A lone leucine amid a run of acidic residues marked the binding site on the target, the outer-membrane lipoprotein carrier protein of a Gammaproteobacteria bacterium. The binder was a 124-residue nanobody, numbered here sequentially rather than by an antibody scheme.

Target sequence: MCNSFRSLLRHAGLLLCLWPGLAAQAGSDNLVGRYFADLRSFHAQFVQTVVDSNGEQVQDSKGEVWIEKPGRFRWDYRTPYRQLIVADGKRLWTWDEDLEQATVKTIDEALSSTPAMLLSGFRPLSEVMTWKPLENEDSMQWFSLSPRQADAAVESVRMAFAGGNLSIIEVVDDFGNRTRIVFSDTRRNQPVDPGLFELKLPPGTDIIGAEEP

Starting nanobody: QVQLQESGGGLVQAGGSLRLSCTTSGFTLSTYAMSWFRQAPGEEREFVGAITGLFGLIDYADSVKGRFTISRDNAKNTFYLQMNSLKTEDTAVYYCAKLNRPTYSTNPENYDYWGQGTQVTVSS

Predicted complex (target, then binder):
């Protein structure tokens, strides 16, 4: 199409390609929408911290995440406790190694503004959130996201992009607790092993919940 | 210091509703698993439902699913169990419990802190 536009631009169609304001507006104002519309898979290392309303850090977790839209993900929390949260496209599984316990439920729970659910692709981001740019900070493009429907558990969501890649998600609940996830080694739209979304449990794991559709 | 105190129990007729409260102090309510358990006379403590510290997921025992609802009000440091369509089988002492991790367990022996319990009696 751009070659056809270049051909047209030699006479008339070139005028459409010579509107640099439109290109700048599309690139800047549309980053969140375009990023998530183009996102098919996401793979990264992460660090998750929770800071309470008094400013005290009450949680520090690290792990690895794989997401394949629609509706498949694996959050592998490795420290301080080995925990998996796996969505296989129909079911949500959790596993705690030390408790030797897994839970399973259908993916029909209330839509959550947790980072995992926002990235999951169970629903398009634009159906559940609106967003606007914030001033750039720390050499990153920041966005404020707001739920379309009031969610008593969530006050705000912020996202930061570095070099066009999602780098930070922050969620503040209604009580001022801030969950911050910083991604590193991010890979977007690379092949993902489908076996990652099949939870394989050690023998002797207690399974709780409905295993049927 | 972690403290849990249940309230809201009482006598109610079958088909009725009751809301239990668990007032908490000494920790950030949203970062740990919180669970409701119940114990009928002569029985073991039975899992009722929980909310996790990771992702805020809520799960229920099959026997109460669709009738009971868990919620919380962090401004009041209070964890709730709304019980609807009560049955005589729901008669028990109800306990809230906290686990020192974000994942819940259905095994009561894994919980670190317990409230004193509140009696719920469902009459026919």
């Amino acid at each position: 199409m751009c070659n056809s536009f270049r051909s047209l631009l030699r006479h008339a169609g070139l005028l459409l390609c010579l509107w640099p304001g439109l290109a700048a507006q599309a690139g800047s104002d549309n980053l969140v929408g375009r990023y998530f519309a183009d996102l098919r898979s996401f793979h990264a290392q992460f660090v998750q911290t929770v800071v309470d309303s008094n400013g005290e850090q009450v949680q520090d977790s690290k792990g690895e995440v794989w997401i394949e839209k629609p509706g498949r993900f694996r959050w592998d929390y490795r420290t301080p406790y080995r925990q998996l949260i796996v969505a296989d496209g129909k079911r949500l599984w959790t596993w705690d190694e030390d408790l030797e316990q897994a839970t399973v439920k259908t993916i029909d729970e209330a839509l959550s503004s947790t980072p995992a659910m926002l990235l999951s692709g169970f629903r398009p981001l634009s159906e559940v959130m609106t967003w606007k740019p914030l001033e750039n900070e720390d050499s990153m493009q920041w966005f404020s996201l707001s739920p379309r429907q009031a969610d008593a558990a969530v006050e705000s969501v912020r996202m930061a992009f570095a070099g066009g890649n999602l780098s930070i998600i922050e969620v503040v609940d209604d009580f001022g607790n801030r969950t911050r996830i910083v991604f590193s080694d991010t890979r977007r739209n690379q092949p993902v092993d489908p076996g990652l979304f099949e939870l394989k449990l050690p023998p002797g794991t207690d399974i709780i919940g409905a295993e049927e559709p | 210091q972690v403290q849990l105190q249940e309230s809201g129990g009482g006598l109610v007729q079958a088909g009725g509703s009751l809301r239990l409260s668990c007032t908490t102090s000494g920790f950030t309510l949203s970062t740990y698993a919180m669970s409701w358990f119940r114990q009928a006379p002569g029985e073991e403590r039975e899992f009722v439902g929980a909310i996790t510290g990771l992702f805020g997921l809520i799960d229920y025992a099959d026997s109460v699913k669709g009738r009971f609802t868990i919620s919380r009000d962090n401004a009041k440091n209070t964890f709730y169990l709304q019980m609807n369509s009560l049955k005589t089988e729901d008669t028990a002492v109800y306990y809230c419990a906290k686990l020192n991790r974000p994942t819940y367990s259905t095994n009561p022996e894994n919980y670190d802190y317990w409230g004193q319990g509140t009696q719920v009696t469902v009459s026919s």

All structures and binding effects described here were computed, and none was measured in a laboratory.

## Variant 1: positions 30 and 102

Ser30→Thr/Pro102→Lys left predicted affinity about level. In CDR3, lysine gained a hydrogen bond to target Ser61, where proline had only grazed the surface. In CDR1, threonine lost serine's hydrogen bond to target Asn177, and binder Thr28 let go of target Asp52. Gains and losses may have cancelled, and the starting design was kept.

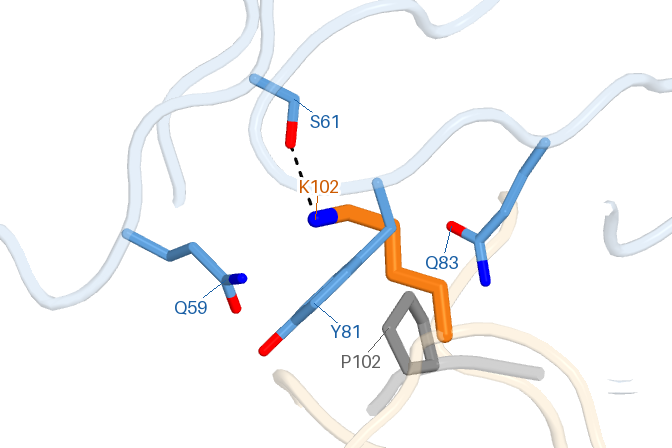
Pro102→Lys near target Gln59, Ser61, Tyr81 and Gln83, with the old side chain gray, the new one orange and target residues blue. In every panel, a dashed line is a polar contact in that particular model; the description keeps to bonds found in a majority of the models.

## Variant 2: position 55

Phe55→Leu in CDR2 was expected neither to help nor to hurt. The ring had lain against target Trp75, Tyr77, Ile85, Thr114 and Ala116, while leucine reached only Ile85 and Thr114. A smaller hydrophobic group apparently sufficed, but phenylalanine stayed.

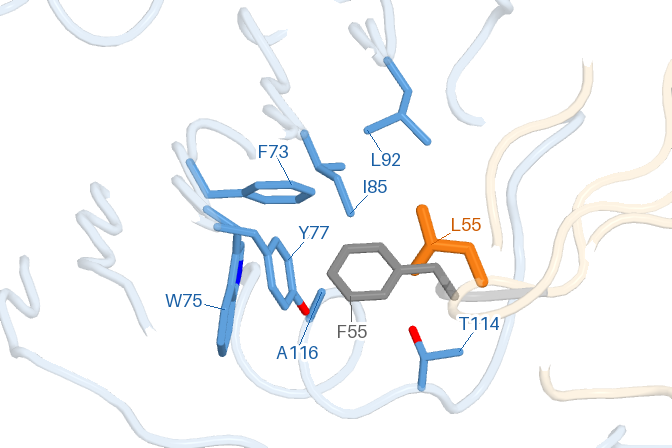
Phe55→Leu among target Trp75, Tyr77, Ile85, Thr114 and Ala116.

## Variant 3: position 105

Ser105→Ile in CDR3 was predicted to impair binding severely and was dropped. Serine had hydrogen-bonded to target Gln101, which isoleucine's branched, nonpolar side chain cannot do. The variant could not be placed reliably on the target, so lost polarity and crowding were only possible explanations.

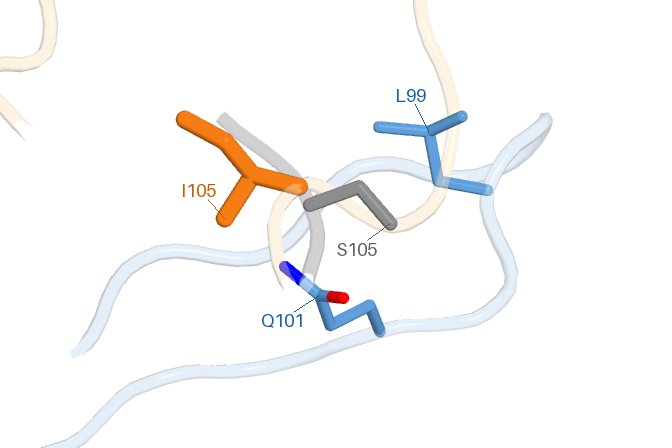
Ser105→Ile overlaid on the earlier design's pose, beside target Leu99 and Gln101.

## Variant 4: position 110

With Asn110→Trp in CDR3, predicted affinity rose. Asparagine had rested on target Leu99, the leucine among the acids. Tryptophan kept that contact and extended to target Asp98, and its broad ring probably covered the leucine better than a small amide could. This became the best design so far.

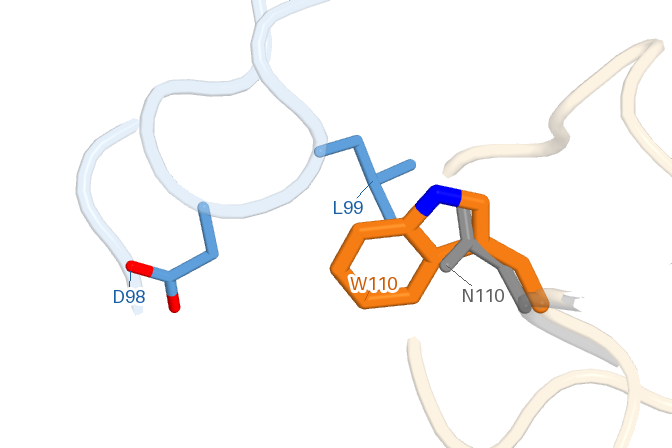
Asn110→Trp beside target Asp98 and Leu99.

## Variant 5: position 110

Trp110→Phe made little difference to predicted binding. Phenylalanine gave up target Asp98 but stayed against target Leu99, suggesting that an aromatic ring on the leucine mattered more than the extra reach. Tryptophan was retained.

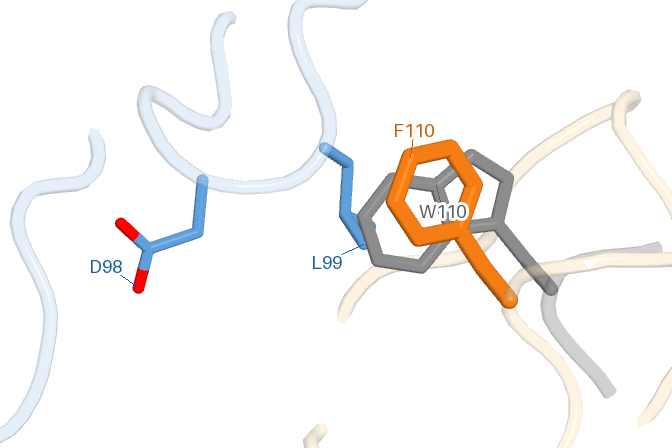
Trp110→Phe beside target Asp98 and Leu99.

## Variant 6: positions 55 and 105

Phe55→Met/Ser105→Tyr was predicted to destabilize the complex greatly, and both mutations were discarded. Phenylalanine had touched target Trp75, Ile85 and Ala116, and serine had bonded to target Gln101, but the variant gave no trustworthy structure for comparison. The earlier single mutations pointed to bulk at position 105 as the likelier cause, although methionine was not tested alone.

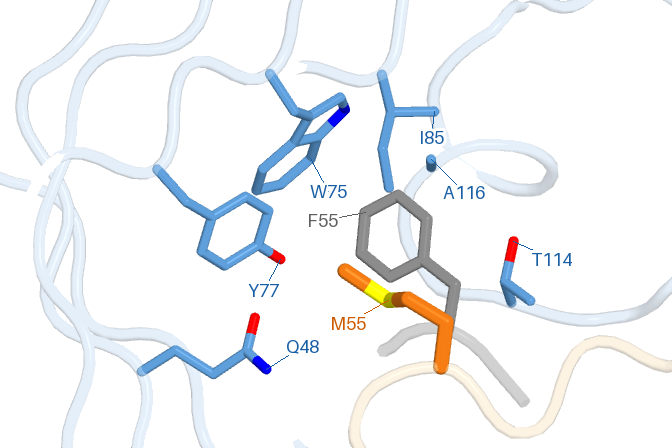
Phe55→Met overlaid on the earlier design's pose, near target Trp75, Tyr77, Ile85 and Ala116.

## Variant 7: positions 58 and 105

Predicted affinity held steady with Ile58→Val/Ser105→Asn, and neither mutation was kept. In CDR2, position 58 bonded to target Lys105 through its backbone, which valine also did. Asparagine traded serine's hydrogen bond to target Gln101 for one to the backbone of target Leu99, while still touching Gln101. Position 105 thus seemed to accept small, polar side chains.

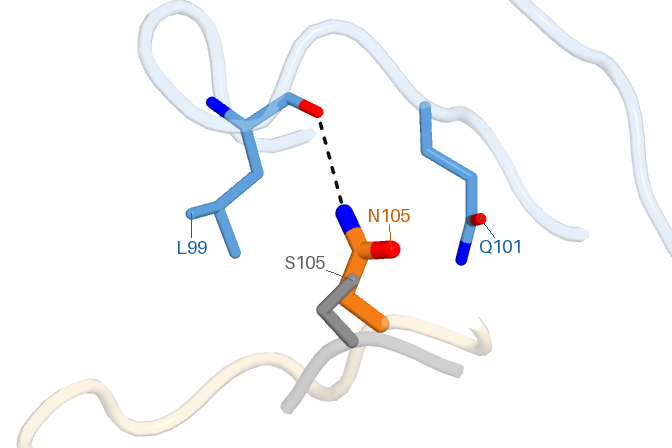
Ser105→Asn next to target Leu99 and Gln101.

## Variant 8: position 28

Thr28→Asn in CDR1 was expected to have little effect and was not adopted. In the best design so far, threonine leaned on target Val58. Asparagine instead met target Asp52 and hydrogen-bonded to target Asn177, apparently an even exchange of nonpolar contact for polar.

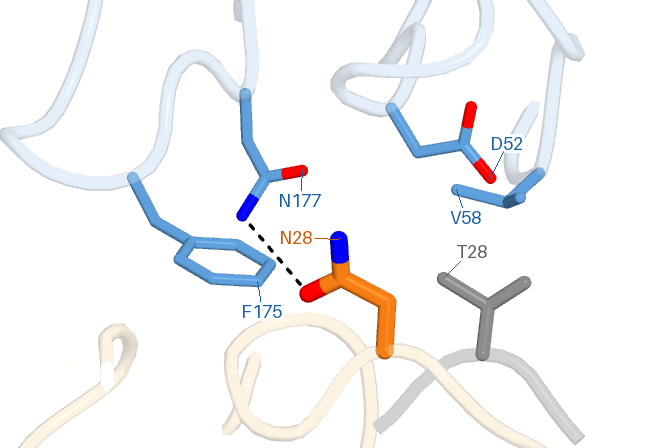
Thr28→Asn near target Asp52, Val58, Phe175 and Asn177.

## Variant 9: position 28

Thr28→Tyr left the predicted stability of the complex about the same. Tyrosine kept the contact with target Val58, and also lay against target Asp52 and hydrogen-bonded to it. Meanwhile binder Phe55 parted from target Trp75, which may have offset the gain. Threonine remained.

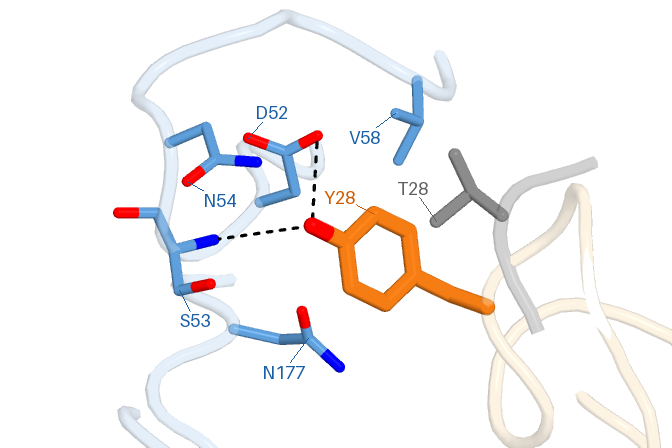
Thr28→Tyr near target Asp52, Ser53, Asn54 and Val58.

## Variant 10: position 106

Thr106→Ile in CDR3 was predicted neither to improve nor to impair binding, and was set aside. Both side chains touched target Ile208. The variant also showed a backbone hydrogen bond to target Gln101, but that bond and a greasier side chain together brought no evident advantage.

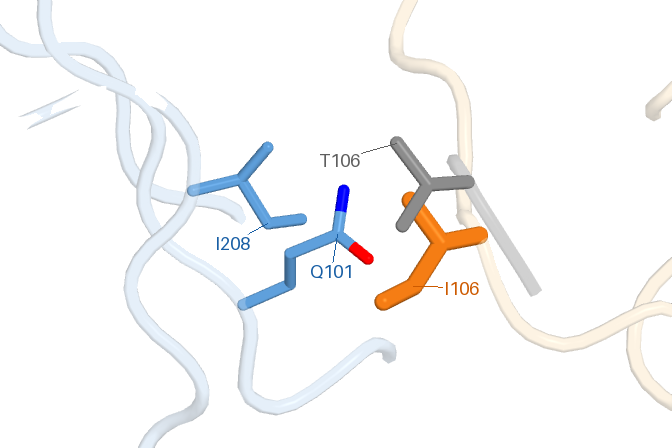
Thr106→Ile with target Gln101 and Ile208.

## Variant 11: position 31

Thr31→Ile in CDR1 was predicted to stabilize the complex. Threonine had contacted target Gln59, while isoleucine also reached target Val50 and Val58. These strand valines offered a nonpolar patch that plausibly suited the larger hydrocarbon side chain. The backbone of binder Asn100 also gained a hydrogen bond to target Tyr81. Ile31 joined Trp110 in the best design so far.

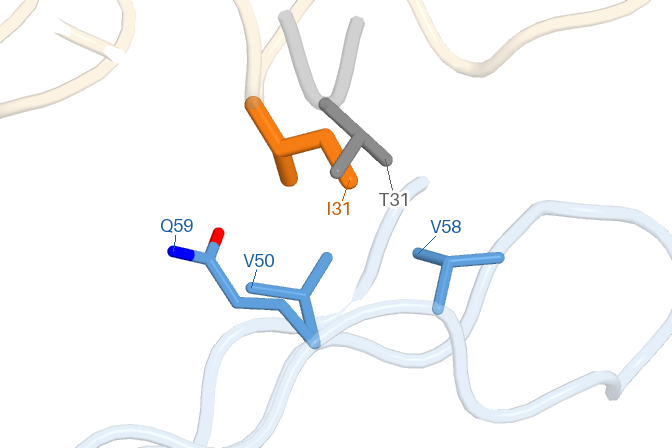
Thr31→Ile beside target Val50, Val58 and Gln59.

## Variant 12: position 101

With Arg101→Asn in CDR3, predicted affinity fell sharply, so arginine stayed. It had formed salt bridges with target Asp96 and Asp98 while lying against target Tyr81 and Leu99. No dependable binding arrangement emerged for the variant, but a short, neutral amide presumably lacked both the reach and the charge for this acidic patch.

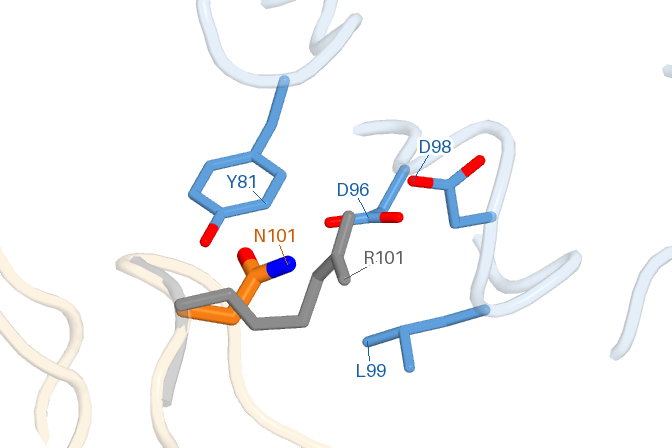
Arg101→Asn overlaid on the earlier design's pose, among target Tyr81, Asp96, Asp98 and Leu99.

## Variant 13: position 31

Ile31→Asn was expected to hurt binding and was rejected. Asparagine held on to target Val58 but lost target Val50 and Gln59. With both threonine and asparagine trailing isoleucine, this position appeared to prefer a hydrophobic group.

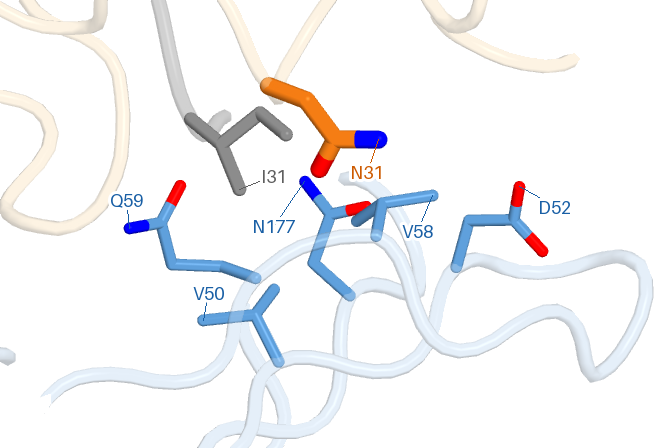
Ile31→Asn near target Val50, Asp52, Val58 and Gln59.

## Variant 14: position 102

Pro102→Met in CDR3 produced no clear change in predicted affinity. Proline had sat against target Tyr81, whereas methionine reached target Tyr77 and Gln83. Other contacts came and went, including the loss of a salt bridge between binder Lys65 and target Glu109. The interface seemed merely rearranged, and proline was kept.

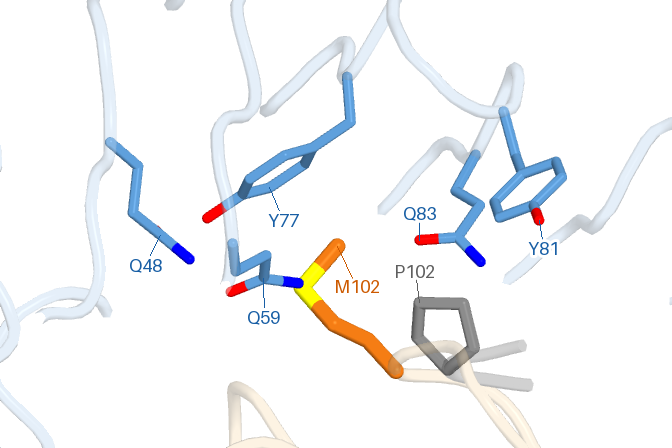
Pro102→Met near target Tyr77, Tyr81 and Gln83.

## Variant 15: position 54

Leu54→Phe in CDR2 was predicted to be roughly neutral. Both residues rested on target Tyr77 and Ile85, so the ring found no new partner. Elsewhere, binder Ser30 gained a hydrogen bond to target Asp173, while binder Pro102 left target Tyr81. Leucine was retained.

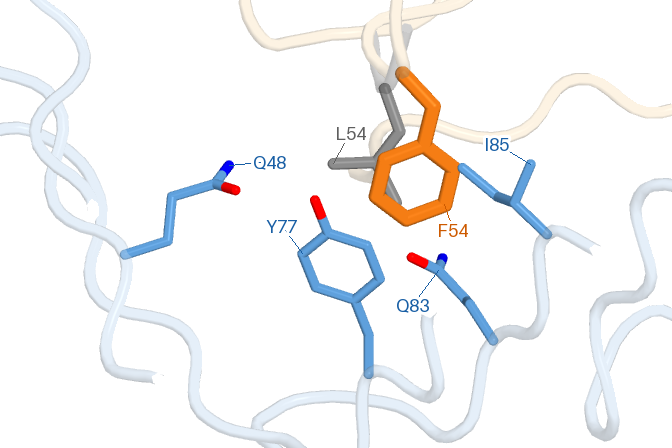
Leu54→Phe near target Gln48, Tyr77, Gln83 and Ile85.

## Variant 16: position 101

Arg101→His was predicted to impair binding, though less than asparagine had, and was not carried forward. Histidine still touched target Tyr81, but hydrogen bonds replaced the salt bridges to target Asp96 and Asp98. Contact with target Leu99 vanished, as did the bond from binder Asn100 to target Tyr81. A shorter, mostly uncharged ring seemed only a partial substitute for arginine.

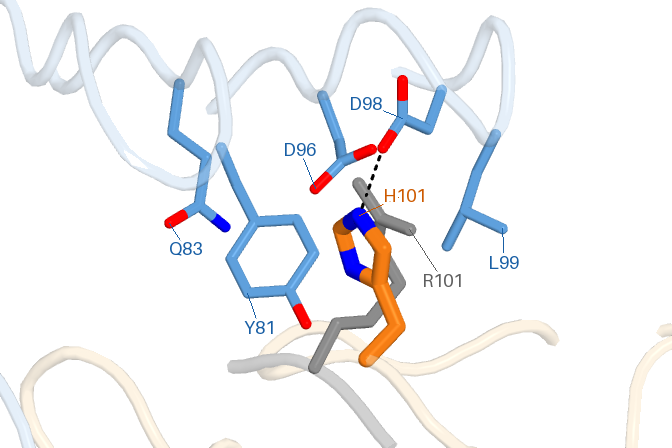
Arg101→His among target Tyr81, Asp96, Asp98 and Leu99.

## Variant 17: positions 106 and 110

With Thr106→Ser/Trp110→Tyr in CDR3, predicted affinity rose substantially, and both mutations were kept. Serine gave up threonine's contact with target Ile208, but hydrogen-bonded to target Asp206 and, through its backbone, to target Gln101. Tyrosine preserved the aromatic contact with target Leu99 and added a hydrogen bond to target Glu100.

Hydroxyl groups pair well with carboxylates, which may explain the gain. However, the nanobody also shifted: CDR1 made new contacts with target Asp52, Phe175 and Asn177, while CDR2 withdrew from target Trp75 and Tyr77. Neither mutation was tested alone, so the credit could not be divided.

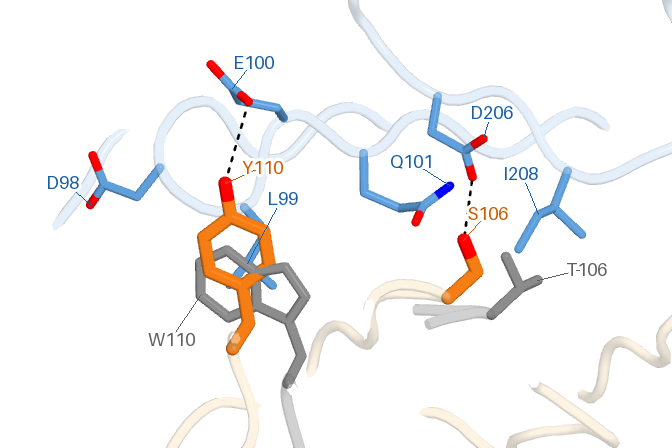
Thr106→Ser/Trp110→Tyr with target Leu99, Glu100, Gln101, Asp206 and Ile208.

## What the predictions favored

The best design overall carried Thr31→Ile/Thr106→Ser/Asn110→Tyr. Its predicted binding was far better than that of the starting nanobody, and its interface was modelled with confidence.

Final nanobody: QVQLQESGGGLVQAGGSLRLSCTTSGFTLSIYAMSWFRQAPGEEREFVGAITGLFGLIDYADSVKGRFTISRDNAKNTFYLQMNSLKTEDTAVYYCAKLNRPTYSSNPEYYDYWGQGTQVTVSS

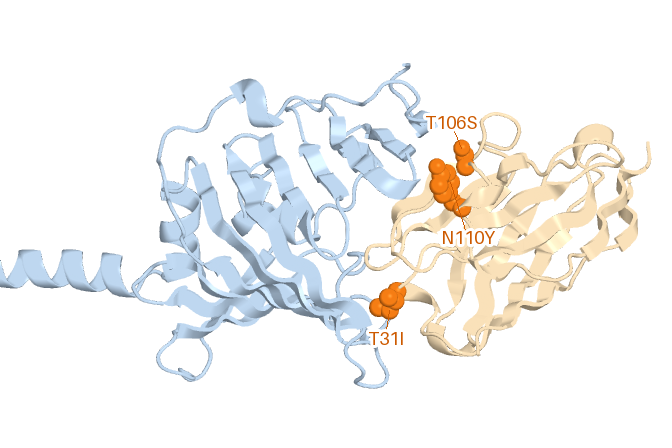
The whole final complex, with the target pale blue, the binder pale orange and the side chains that differ from the start as orange spheres.

The predictions favored a binder whose CDR3 engaged both target Leu99 and the acids around it. That meant a long, positive arginine at binder position 101 for target Asp96 and Asp98, a small polar residue at 105 beside target Gln101, and an aromatic ring at 110 against the leucine. The best combination paired Tyr110 with Ser106, bonding to target Glu100 and Asp206 respectively. In CDR1, hydrophobic isoleucine was preferred at 31, next to target Val58.

Binder positions 28, 30, 54, 55, 58 and 102 each tolerated a substitution without predicted gain, even when new contacts appeared. The changes to avoid were a shorter, neutral residue at 101, a bulky or nonpolar one at 105, and a small polar one at 31.